The target is the putative host cell surface-exposed lipoprotein Ltp-like HTH region domain-containing protein from Mycobacterium.

Target sequence: MGSIGNNNHTSSTSAKSGGTTATVAVAPPVAPTTTKSGFTPAQDNAIAKAKSYLAYTGFSKQGLIKQLEYDKFSTADATFAVEQIEATGGVDWNEQAVKKAKSYLSYSSFSKDGLINQLEYDGFTPSEAEYGANVAYGG

Starting minibinder: DEEEIKIKNEKIKALLRDAYIKLEEIKESGKAKKYKNIVFNGGFIAKAILKEPNLTEEVIEEGKEVLEDFKEVAKIIQSQ

Folding the sequences together gives this model.
């Protein structure tokens, strides 16, 4: 029964504010809990929703962000999701313009210039809109 | 197989319900012109869904209703 213990550094917790800290205006927020992807649940859900949209119809980059904002994702999460898909090669905006152009032509008659204008209104860049209209209109 | 078809139809039904809810919110807001891209996209999504193979009759009927609702609102937007 050894009642004599080597004991140093017991129990004494002397964490003192060491000095004059300027009041930090805002403490850093605790990092959000991440999923297996390393993103927050909101980021993962925004990515999944964006991929779901891209599976069914064409979107411009800005149009997809706006669609996600309408779905109540924050601007930050919507932008993150679309840029993450873009950065990982999961979307080609020229091909999205083709998809969108084909959707419009299946719905109504357009002149090629009218189709380009509609695609630009949807947020495609001028070069994307021209590409999409040229391919969808036959070439 | 049957399990994959069931899962696909449940996902599509959820997408159609989401689209329907958005359209109803837009109609109640009175701001359909402001959200015309959302209205057009909803119609395009519903139309694309109806081209999917192996949809149940329930999902097909819901998709047709959603598509026609979006087209009706889109027509109103375009009439001005």
């Amino acid at each position: 029964m050894g009642s004599i213990g080597n004991n140093n550094h017991t129990s004494s917790t002397s964490a003192k504010s060491g000095g004059t800290t300027a009041t930090v205006a805002v403490a850093p927020p605790v990092a959000p809990t991440t999923t297996k992807s390393g993103f927050t649940p909101a980021q993962d859900n925004a990515i999944a929703k964006a991929k779901s949209y891209l599976a069914y119809t064409g979107f411009s980059k800005q149009g997809l962000i706006k669609q996600l904002e309408y779905d109540k994702f924050s601007t930050a999460d919507a932008t993150f999701a679309v840029e993450q898909i873009e950065a990982t090669g999961g979307v080609d905006w020229n091909e999205q313009a083709v998809k969108k152009a084909k959707s419009y032509l299946s719905y109504s008659s357009f002149s090629k210039d009218g189709l380009i204008n509609q695609l630009e209104y949807d947020g495609f860049t001028p070069s994307e809109a021209e590409y999409g209209a040229n391919v969808a209109y036959g070439g | 197989d049957e399990e994959e078809i069931k899962i696909k139809n449940e996902k599509i039904k959820a997408l159609l319900r989401d689209a329907y809810i958005k359209l109803e919110e837009i109609k109640e807001s009175g701001k359909a012109k402001k959200y015309k891209n959302i209205v057009f996209n909803g119609g395009f999504i519903a139309k694309a869904i109806l081209k999917e193979p192996n949809l149940t009759e329930e999902v097909i009927e819901e998709g047709k209703e959603v598509l026609e609702d979006f087209k009706e609102v889109a027509k109103i937007i375009q009439s001005q």

All structures and outcomes described here were computed, and none was measured in an experiment.

## Step 1: Positions 38 and 52

With I38M and E52D, predicted binding was reduced. In the binder's second helix, Met38 lay against the target's Gln67 and Tyr70, as isoleucine had. In the following loop, the shorter Asp52 no longer reached the target's Tyr56, and binder Asn41 also lost its hydrogen bond to target Gln67. Either loss may have mattered, and the starting design remained the parent.

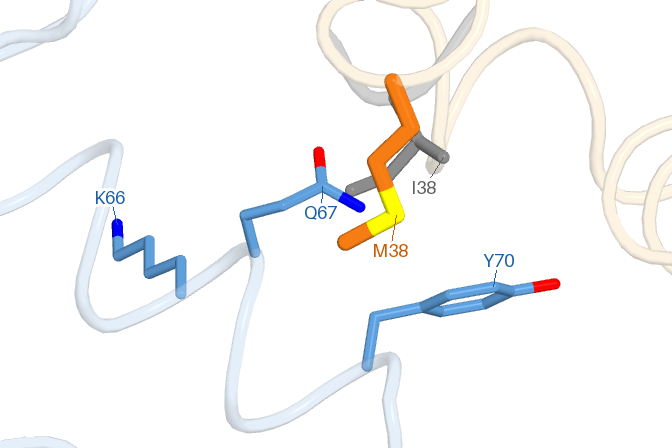
I38M beside target Lys66, Gln67 and Tyr70, with the old side chain gray, the new one orange and target residues blue. Here and below, any dashes link polar atoms that lie close in one sampled model; a bond that most other predictions lack is treated as absent in the text.

## Step 2: Positions 44 and 48

F44V and A48V were predicted to weaken binding greatly. In the parent's second helix, Phe44 nestled among the target's Thr57, Lys100, Ser103, Tyr104 and Tyr107, while Ala48 touched target Tyr56. The variant could not be placed reliably on the target. Valine probably could not fill the space left by a phenyl ring, although the change at 48 may have contributed.

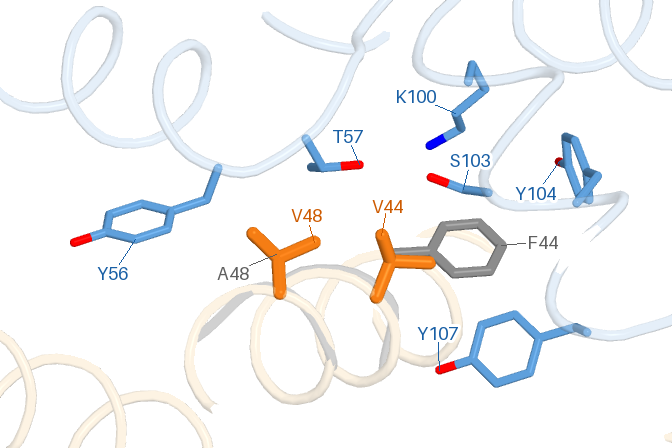
F44V and A48V with target Tyr56, Thr57, Tyr104 and Tyr107.

## Step 3: Positions 26 and 36

Predicted binding was reduced by I26Y and K36S. Ile26, in the binder's first helix, had rested on target Tyr70, but the bulkier tyrosine made no lasting contact. Ser36, much shorter than lysine, only grazed target Tyr121. New contacts elsewhere, including a hydrogen bond from binder Glu25 to target Tyr70, apparently did not compensate.

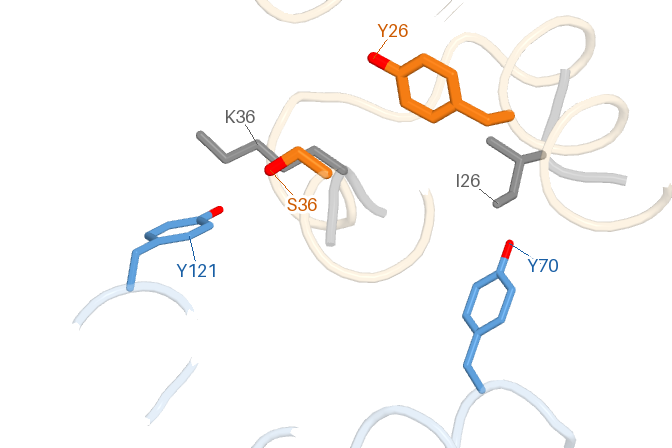
K36S and I26Y with target Tyr70 and Tyr121.

## Step 4: Positions 49 and 71

I49Q and K71R improved predicted binding. The binder's Gln49 kept isoleucine's contact with target Tyr56, while Arg71, in the third helix, lost lysine's contact with target Tyr107. Binder Gln78 gained a hydrogen bond to that tyrosine, but binder Asp18 lost its salt bridge to target Lys49, and binder Glu52 left target Tyr56. These mixed shifts did not clearly explain the gain. The variant became the parent.

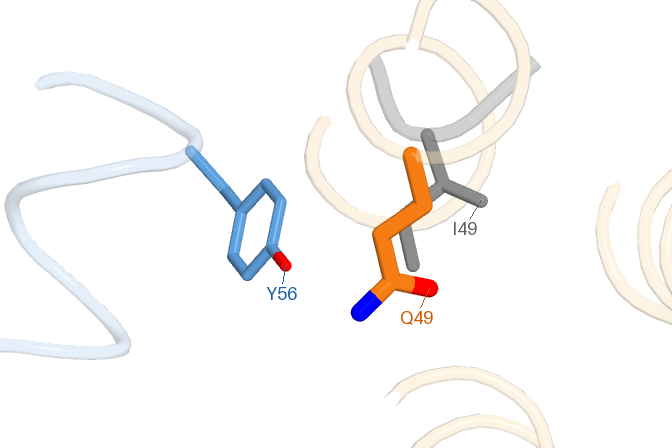
I49Q next to target Tyr56.

## Step 5: Positions 44 and 49

F44L with Q49E sharply reduced predicted binding. The binder's Leu44 still touched target Lys100 and Ser103 but lost Thr57, Tyr104 and Tyr107. Binder Glu49 stayed against target Tyr56, and binder Asp18 came near the like-charged target Asp71. The lost ring packing was a likely cause, though the added negative charge could not be excluded.

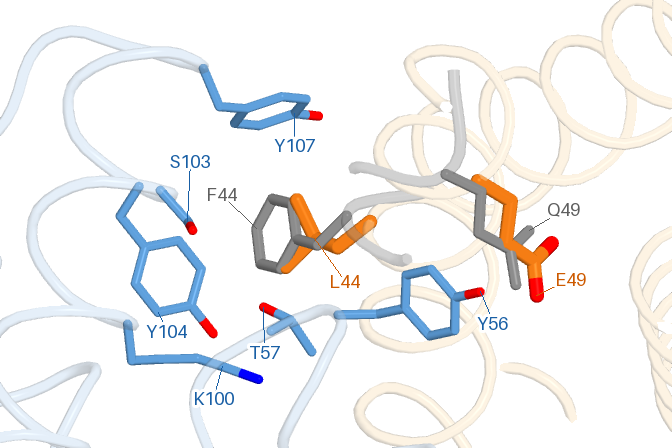
F44L and Q49E with target Tyr56, Thr57, Tyr104 and Tyr107.

## Step 6: Positions 25 and 44

Pairing E25D with F44L also brought a large reduction in predicted binding. Binder residue 25 only brushed target Tyr70 in either form. This time Leu44 retained the target's Tyr104 and Tyr107 but lost Thr57, and binder Gln78 lost its hydrogen bond to Tyr107. Merely reaching the tyrosines seemed insufficient, perhaps because leucine lacks a broad aromatic face.

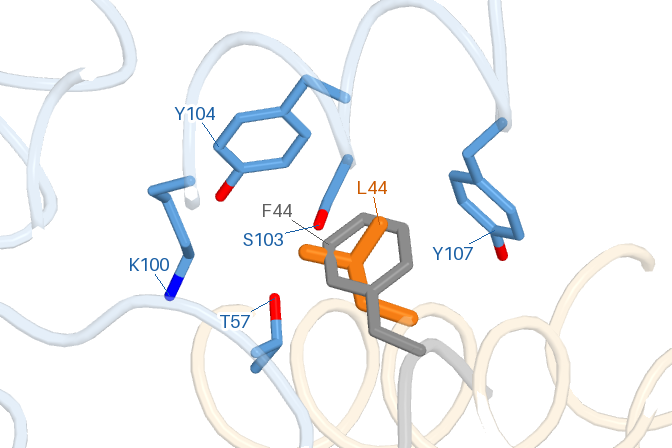
F44L among target Thr57, Lys100, Ser103, Tyr104 and Tyr107.

## Step 7: Positions 44 and 48

F44N and A48I were predicted to weaken binding. The binder adopted a different pose, in which the small, polar Asn44 had no stable partner and Ile48 met target Tyr107 instead of Tyr56. Removing the ring and enlarging its neighbour one helical turn away apparently undid the original fit.

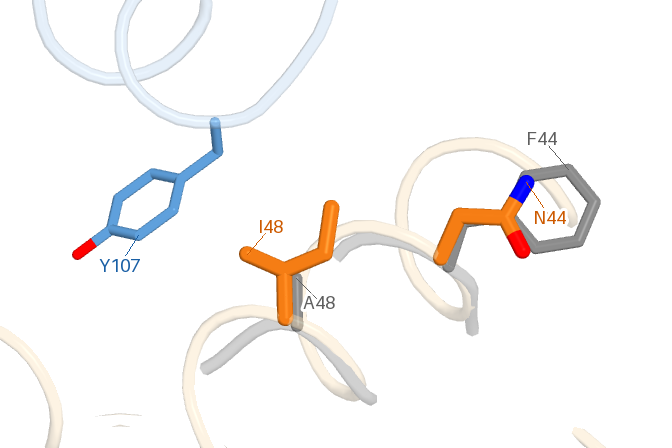
F44N and A48I near target Tyr107, with the old binder overlaid on the new pose.

## Step 8: Positions 38 and 41

After I38F and N41A, predicted binding fell steeply, and no dependable pose emerged. The parent's Ile38 had lain against target Gln67 and Tyr70, while its Asn41 touched target Phe59 and hydrogen-bonded to Gln67 and Lys100. Alanine cannot make those side-chain bonds, and phenylalanine may have been too bulky, but the two effects could not be separated.

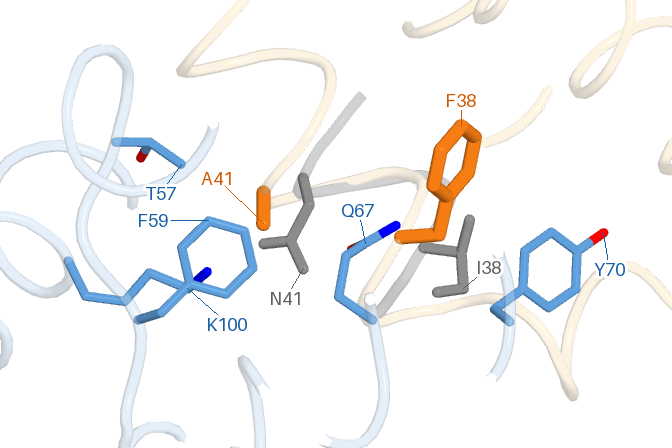
I38F and N41A overlaid on the parent's pose, with target Phe59, Gln67, Tyr70 and Lys100.

## Step 9: Positions 22 and 74

K22R and A74S greatly reduced predicted binding. The binder's Arg22 preserved lysine's packing on target Tyr70 and its salt bridge to target Asp71, but not its hydrogen bond to Tyr53. Binder Ser74 formed a hydrogen bond to target Tyr107, which alanine had scarcely touched, while binder Gln78 lost its own. Such modest exchanges did not readily account for so large a drop.

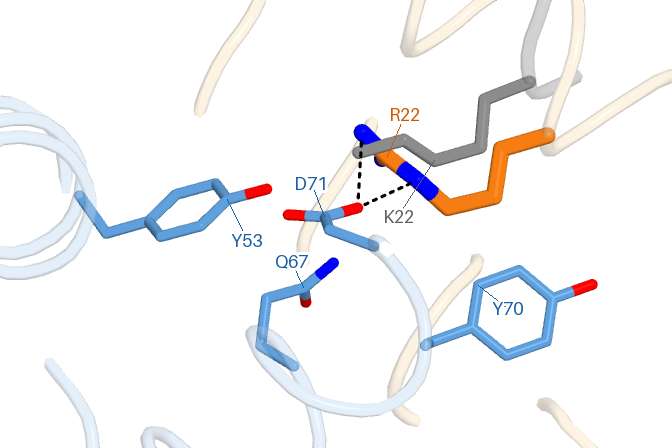
K22R with target Tyr53, Gln67, Tyr70 and Asp71.

## Step 10: Positions 69 and 71

Predicted binding was improved by D69T and R71K, the latter restoring the starting residue. Neither third-helix position held a steady target contact before or after, so the effect was presumably indirect. Binder Asp18 regained its salt bridge to target Lys49, binder Glu52 returned to target Tyr56, and binder Phe70 settled against target Tyr107, although binder Lys36 left target Tyr121. This design became the parent.

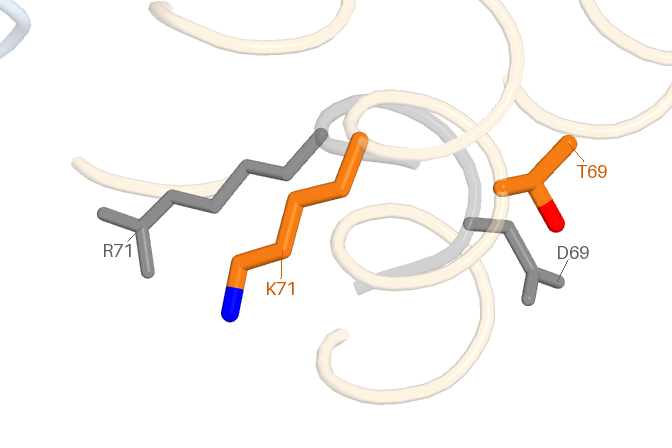
R71K and D69T, with no target residue close enough to be drawn.

## Step 11: Positions 25 and 44

E25R with F44L was predicted to weaken binding markedly. Binder Arg25, like glutamate, only skimmed target Tyr70, while Leu44 lost target Thr57 and Tyr104. The binder's Phe40 and Gln78 also lost hold of target Tyr107, and its Glu52 left target Tyr56. Leucine had now accompanied a large predicted loss with different partner changes, implicating the missing phenylalanine.

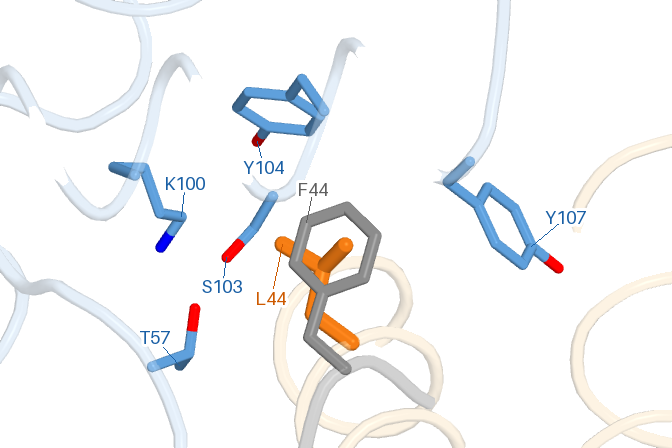
F44L with target Thr57, Lys100, Ser103, Tyr104 and Tyr107.

## Step 12: Positions 44 and 52

With F44I and E52Q, predicted binding was much reduced. The pose was too uncertain to assign contacts. In the parent, Phe44 had reached from target Thr57 across to Tyr104 and Tyr107, and Glu52 had touched target Tyr56. Since glutamine preserves glutamate's length, the change from ring to branched chain seemed the likelier cause.

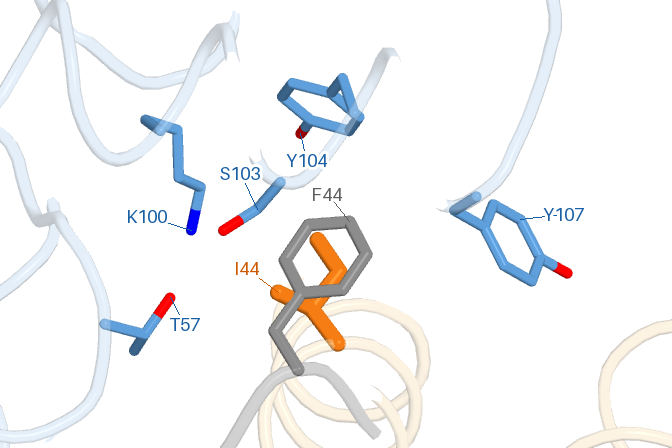
F44I beside target Thr57, Lys100, Ser103, Tyr104 and Tyr107.

## Step 13: Positions 12 and 42

I12M and G42Y were predicted to strengthen binding. In the binder's first helix, the longer Met12 packed against target Tyr56, which isoleucine had only grazed. In the second, Tyr42 both packed against and hydrogen-bonded to target Gln67, where glycine had offered no side chain. Binder Asn37 also met target Tyr121, while binder Lys22 lost its bond to target Tyr53. Filling unused space plausibly helped, and both changes passed into the new parent.

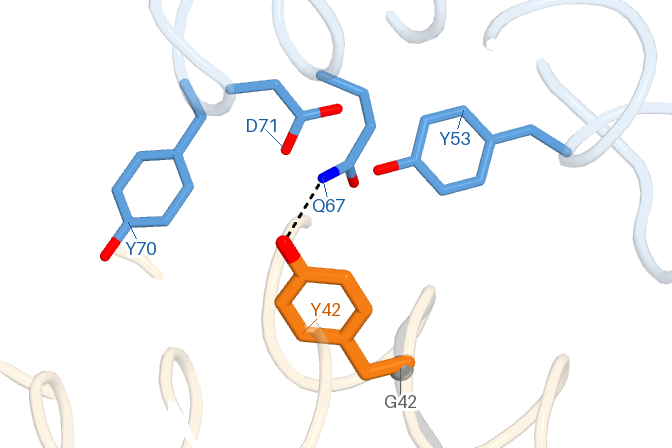
G42Y with target Tyr53, Gln67, Tyr70 and Asp71.

## Step 14: Positions 26 and 48

I26R and A48W reduced predicted binding. Binder Arg26 replaced nonpolar packing on target Tyr70 with a hydrogen bond. Trp48 kept alanine's contact with target Tyr56, reached Thr57 and Lys99, and hydrogen-bonded to Ser103. However, binder Lys36 lost its bond to target Gln118, and binder Phe40 left target Tyr104. The large indole may have disturbed the fit, or the lost isoleucine packing may have outweighed the additions.

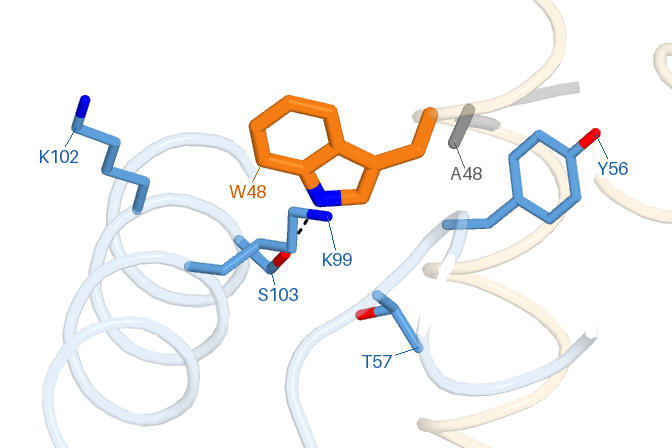
A48W with target Tyr56, Thr57, Lys99, Lys102 and Ser103.

## Step 15: Positions 38 and 44

A large reduction in predicted binding followed I38T and F44I. Binder Thr38 kept target Tyr70 but lost Gln67, and Ile44 touched only target Thr57 and Ser103. The pose shifted, breaking hydrogen bonds from the binder's Lys36, Asn41 and Lys47 to the target's Gln118, Gln67 and Ser106, respectively. Shrinking both side chains seemed to unseat the second helix.

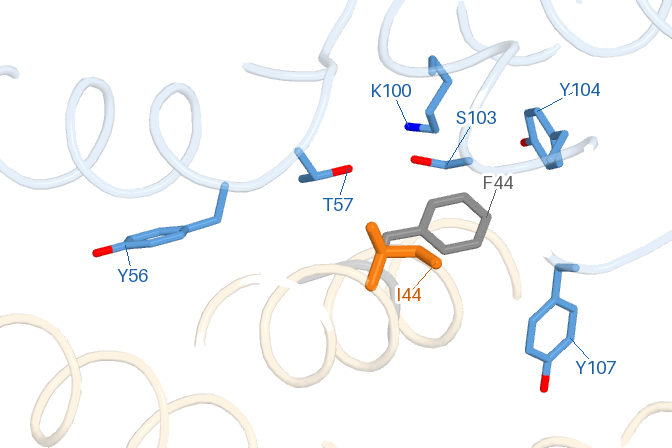
F44I with target Thr57, Ser103, Tyr104 and Tyr107.

## Step 16: Positions 15 and 74

L15A and A74L were predicted to weaken binding. Binder Leu15 had covered target Tyr53 and Tyr56, whereas alanine only brushed target Lys49. Nearby, binder Met12 left Tyr56 and binder Asp18 lost its salt bridge to Lys49. Leu74 packed against target Tyr107, and binder Tyr42 gained contacts, but these apparently did not offset the loosened first helix.

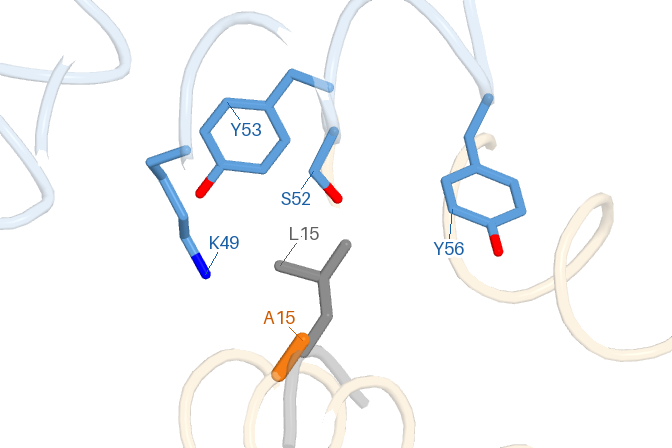
L15A with target Lys49, Ser52, Tyr53 and Tyr56.

## Step 17: Positions 8 and 42

K8N and Y42H left predicted binding essentially unchanged, and the parent was kept. Binder Asn8 gave up only lysine's marginal contact with target Tyr56. His42 retained the hydrogen bond to target Gln67 and packed against Tyr53 instead, while binder Lys22 regained its bond to Tyr53. Either polar ring therefore seemed to suit position 42.

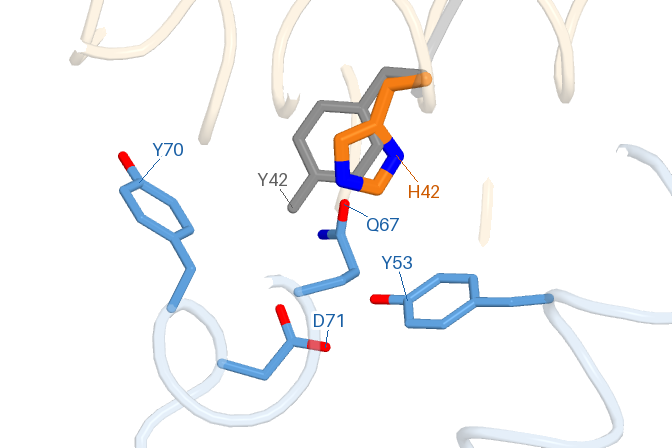
Y42H with target Tyr53, Gln67, Tyr70 and Asp71.

## Step 18: Positions 12 and 45

Predicted binding was about the same with M12I and I45L, so neither was adopted. The binder's restored Ile12 packed against target Tyr56, as methionine had. Leu45 kept target Tyr53 and Tyr56 but lost Thr57. Binder Phe44 also left Thr57, and binder Leu15 left Tyr53. The result hinted that Tyr42 had mattered more than Met12 in step 13, though neither was tested alone.

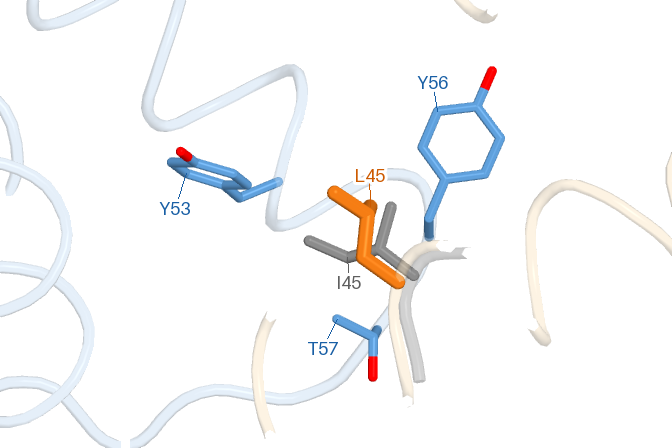
I45L with target Tyr53, Tyr56 and Thr57.

## Step 19: Positions 37 and 49

N37S and Q49E made no appreciable difference to predicted binding, and the parent stayed. Binder Ser37 traded asparagine's packing on target Tyr121 for a hydrogen bond to Asp122, while binder Lys36 took over the Tyr121 contact. Glu49 remained against target Tyr56. Its apparent tolerance here further implicated F44L in step 5.

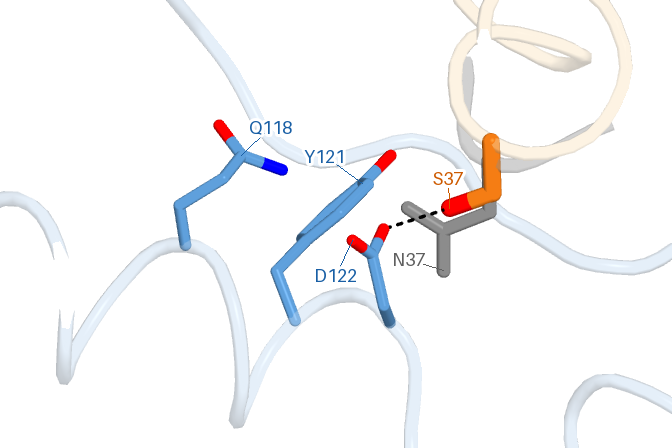
N37S with target Gln118, Tyr121 and Asp122.

## The resulting design and its target

The best design came from step 13 and carried I12M, G42Y, I49Q and D69T. Its interface was modelled with confidence, and its predicted binding was greatly improved over the start.

Final sequence: DEEEIKIKNEKMKALLRDAYIKLEEIKESGKAKKYKNIVFNYGFIAKAQLKEPNLTEEVIEEGKEVLETFKEVAKIIQSQ

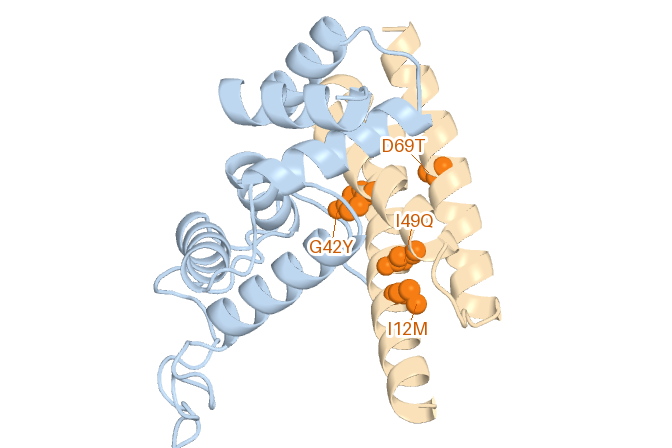
The final complex, with the target pale blue, the binder pale orange and side chains that differ from the start as orange spheres.

The predictions favored a second helix seated on the target's tyrosine-rich surface. Binder Phe44 appeared central, fitting among target Thr57, Lys100, Ser103, Tyr104 and Tyr107, with binder Phe40 and Phe70 adding aromatic packing. Every variant lacking Phe44 had weaker predicted binding, although each carried a second change.

Around target Tyr53 and Tyr56, the models favored sizeable aliphatic side chains at binder positions 12, 15 and 45, with a small alanine at 48. Position 49 accepted glutamine or glutamate. At target Gln67 and Tyr70, they favored isoleucine at binder 26 and 38, a hydrogen-bonding asparagine at 41, and tyrosine or histidine at 42. Binder Asp18 and Lys22 supplied complementary charges to target Lys49 and Asp71.

The predictions argued against smaller, nonaromatic residues at binder position 44 and, less firmly, against enlarging Ala48, trimming Leu15 or Asn41, or replacing Lys22, Ile26 or Ile38. New contacts tended to accompany better predicted binding only when this core packing was preserved.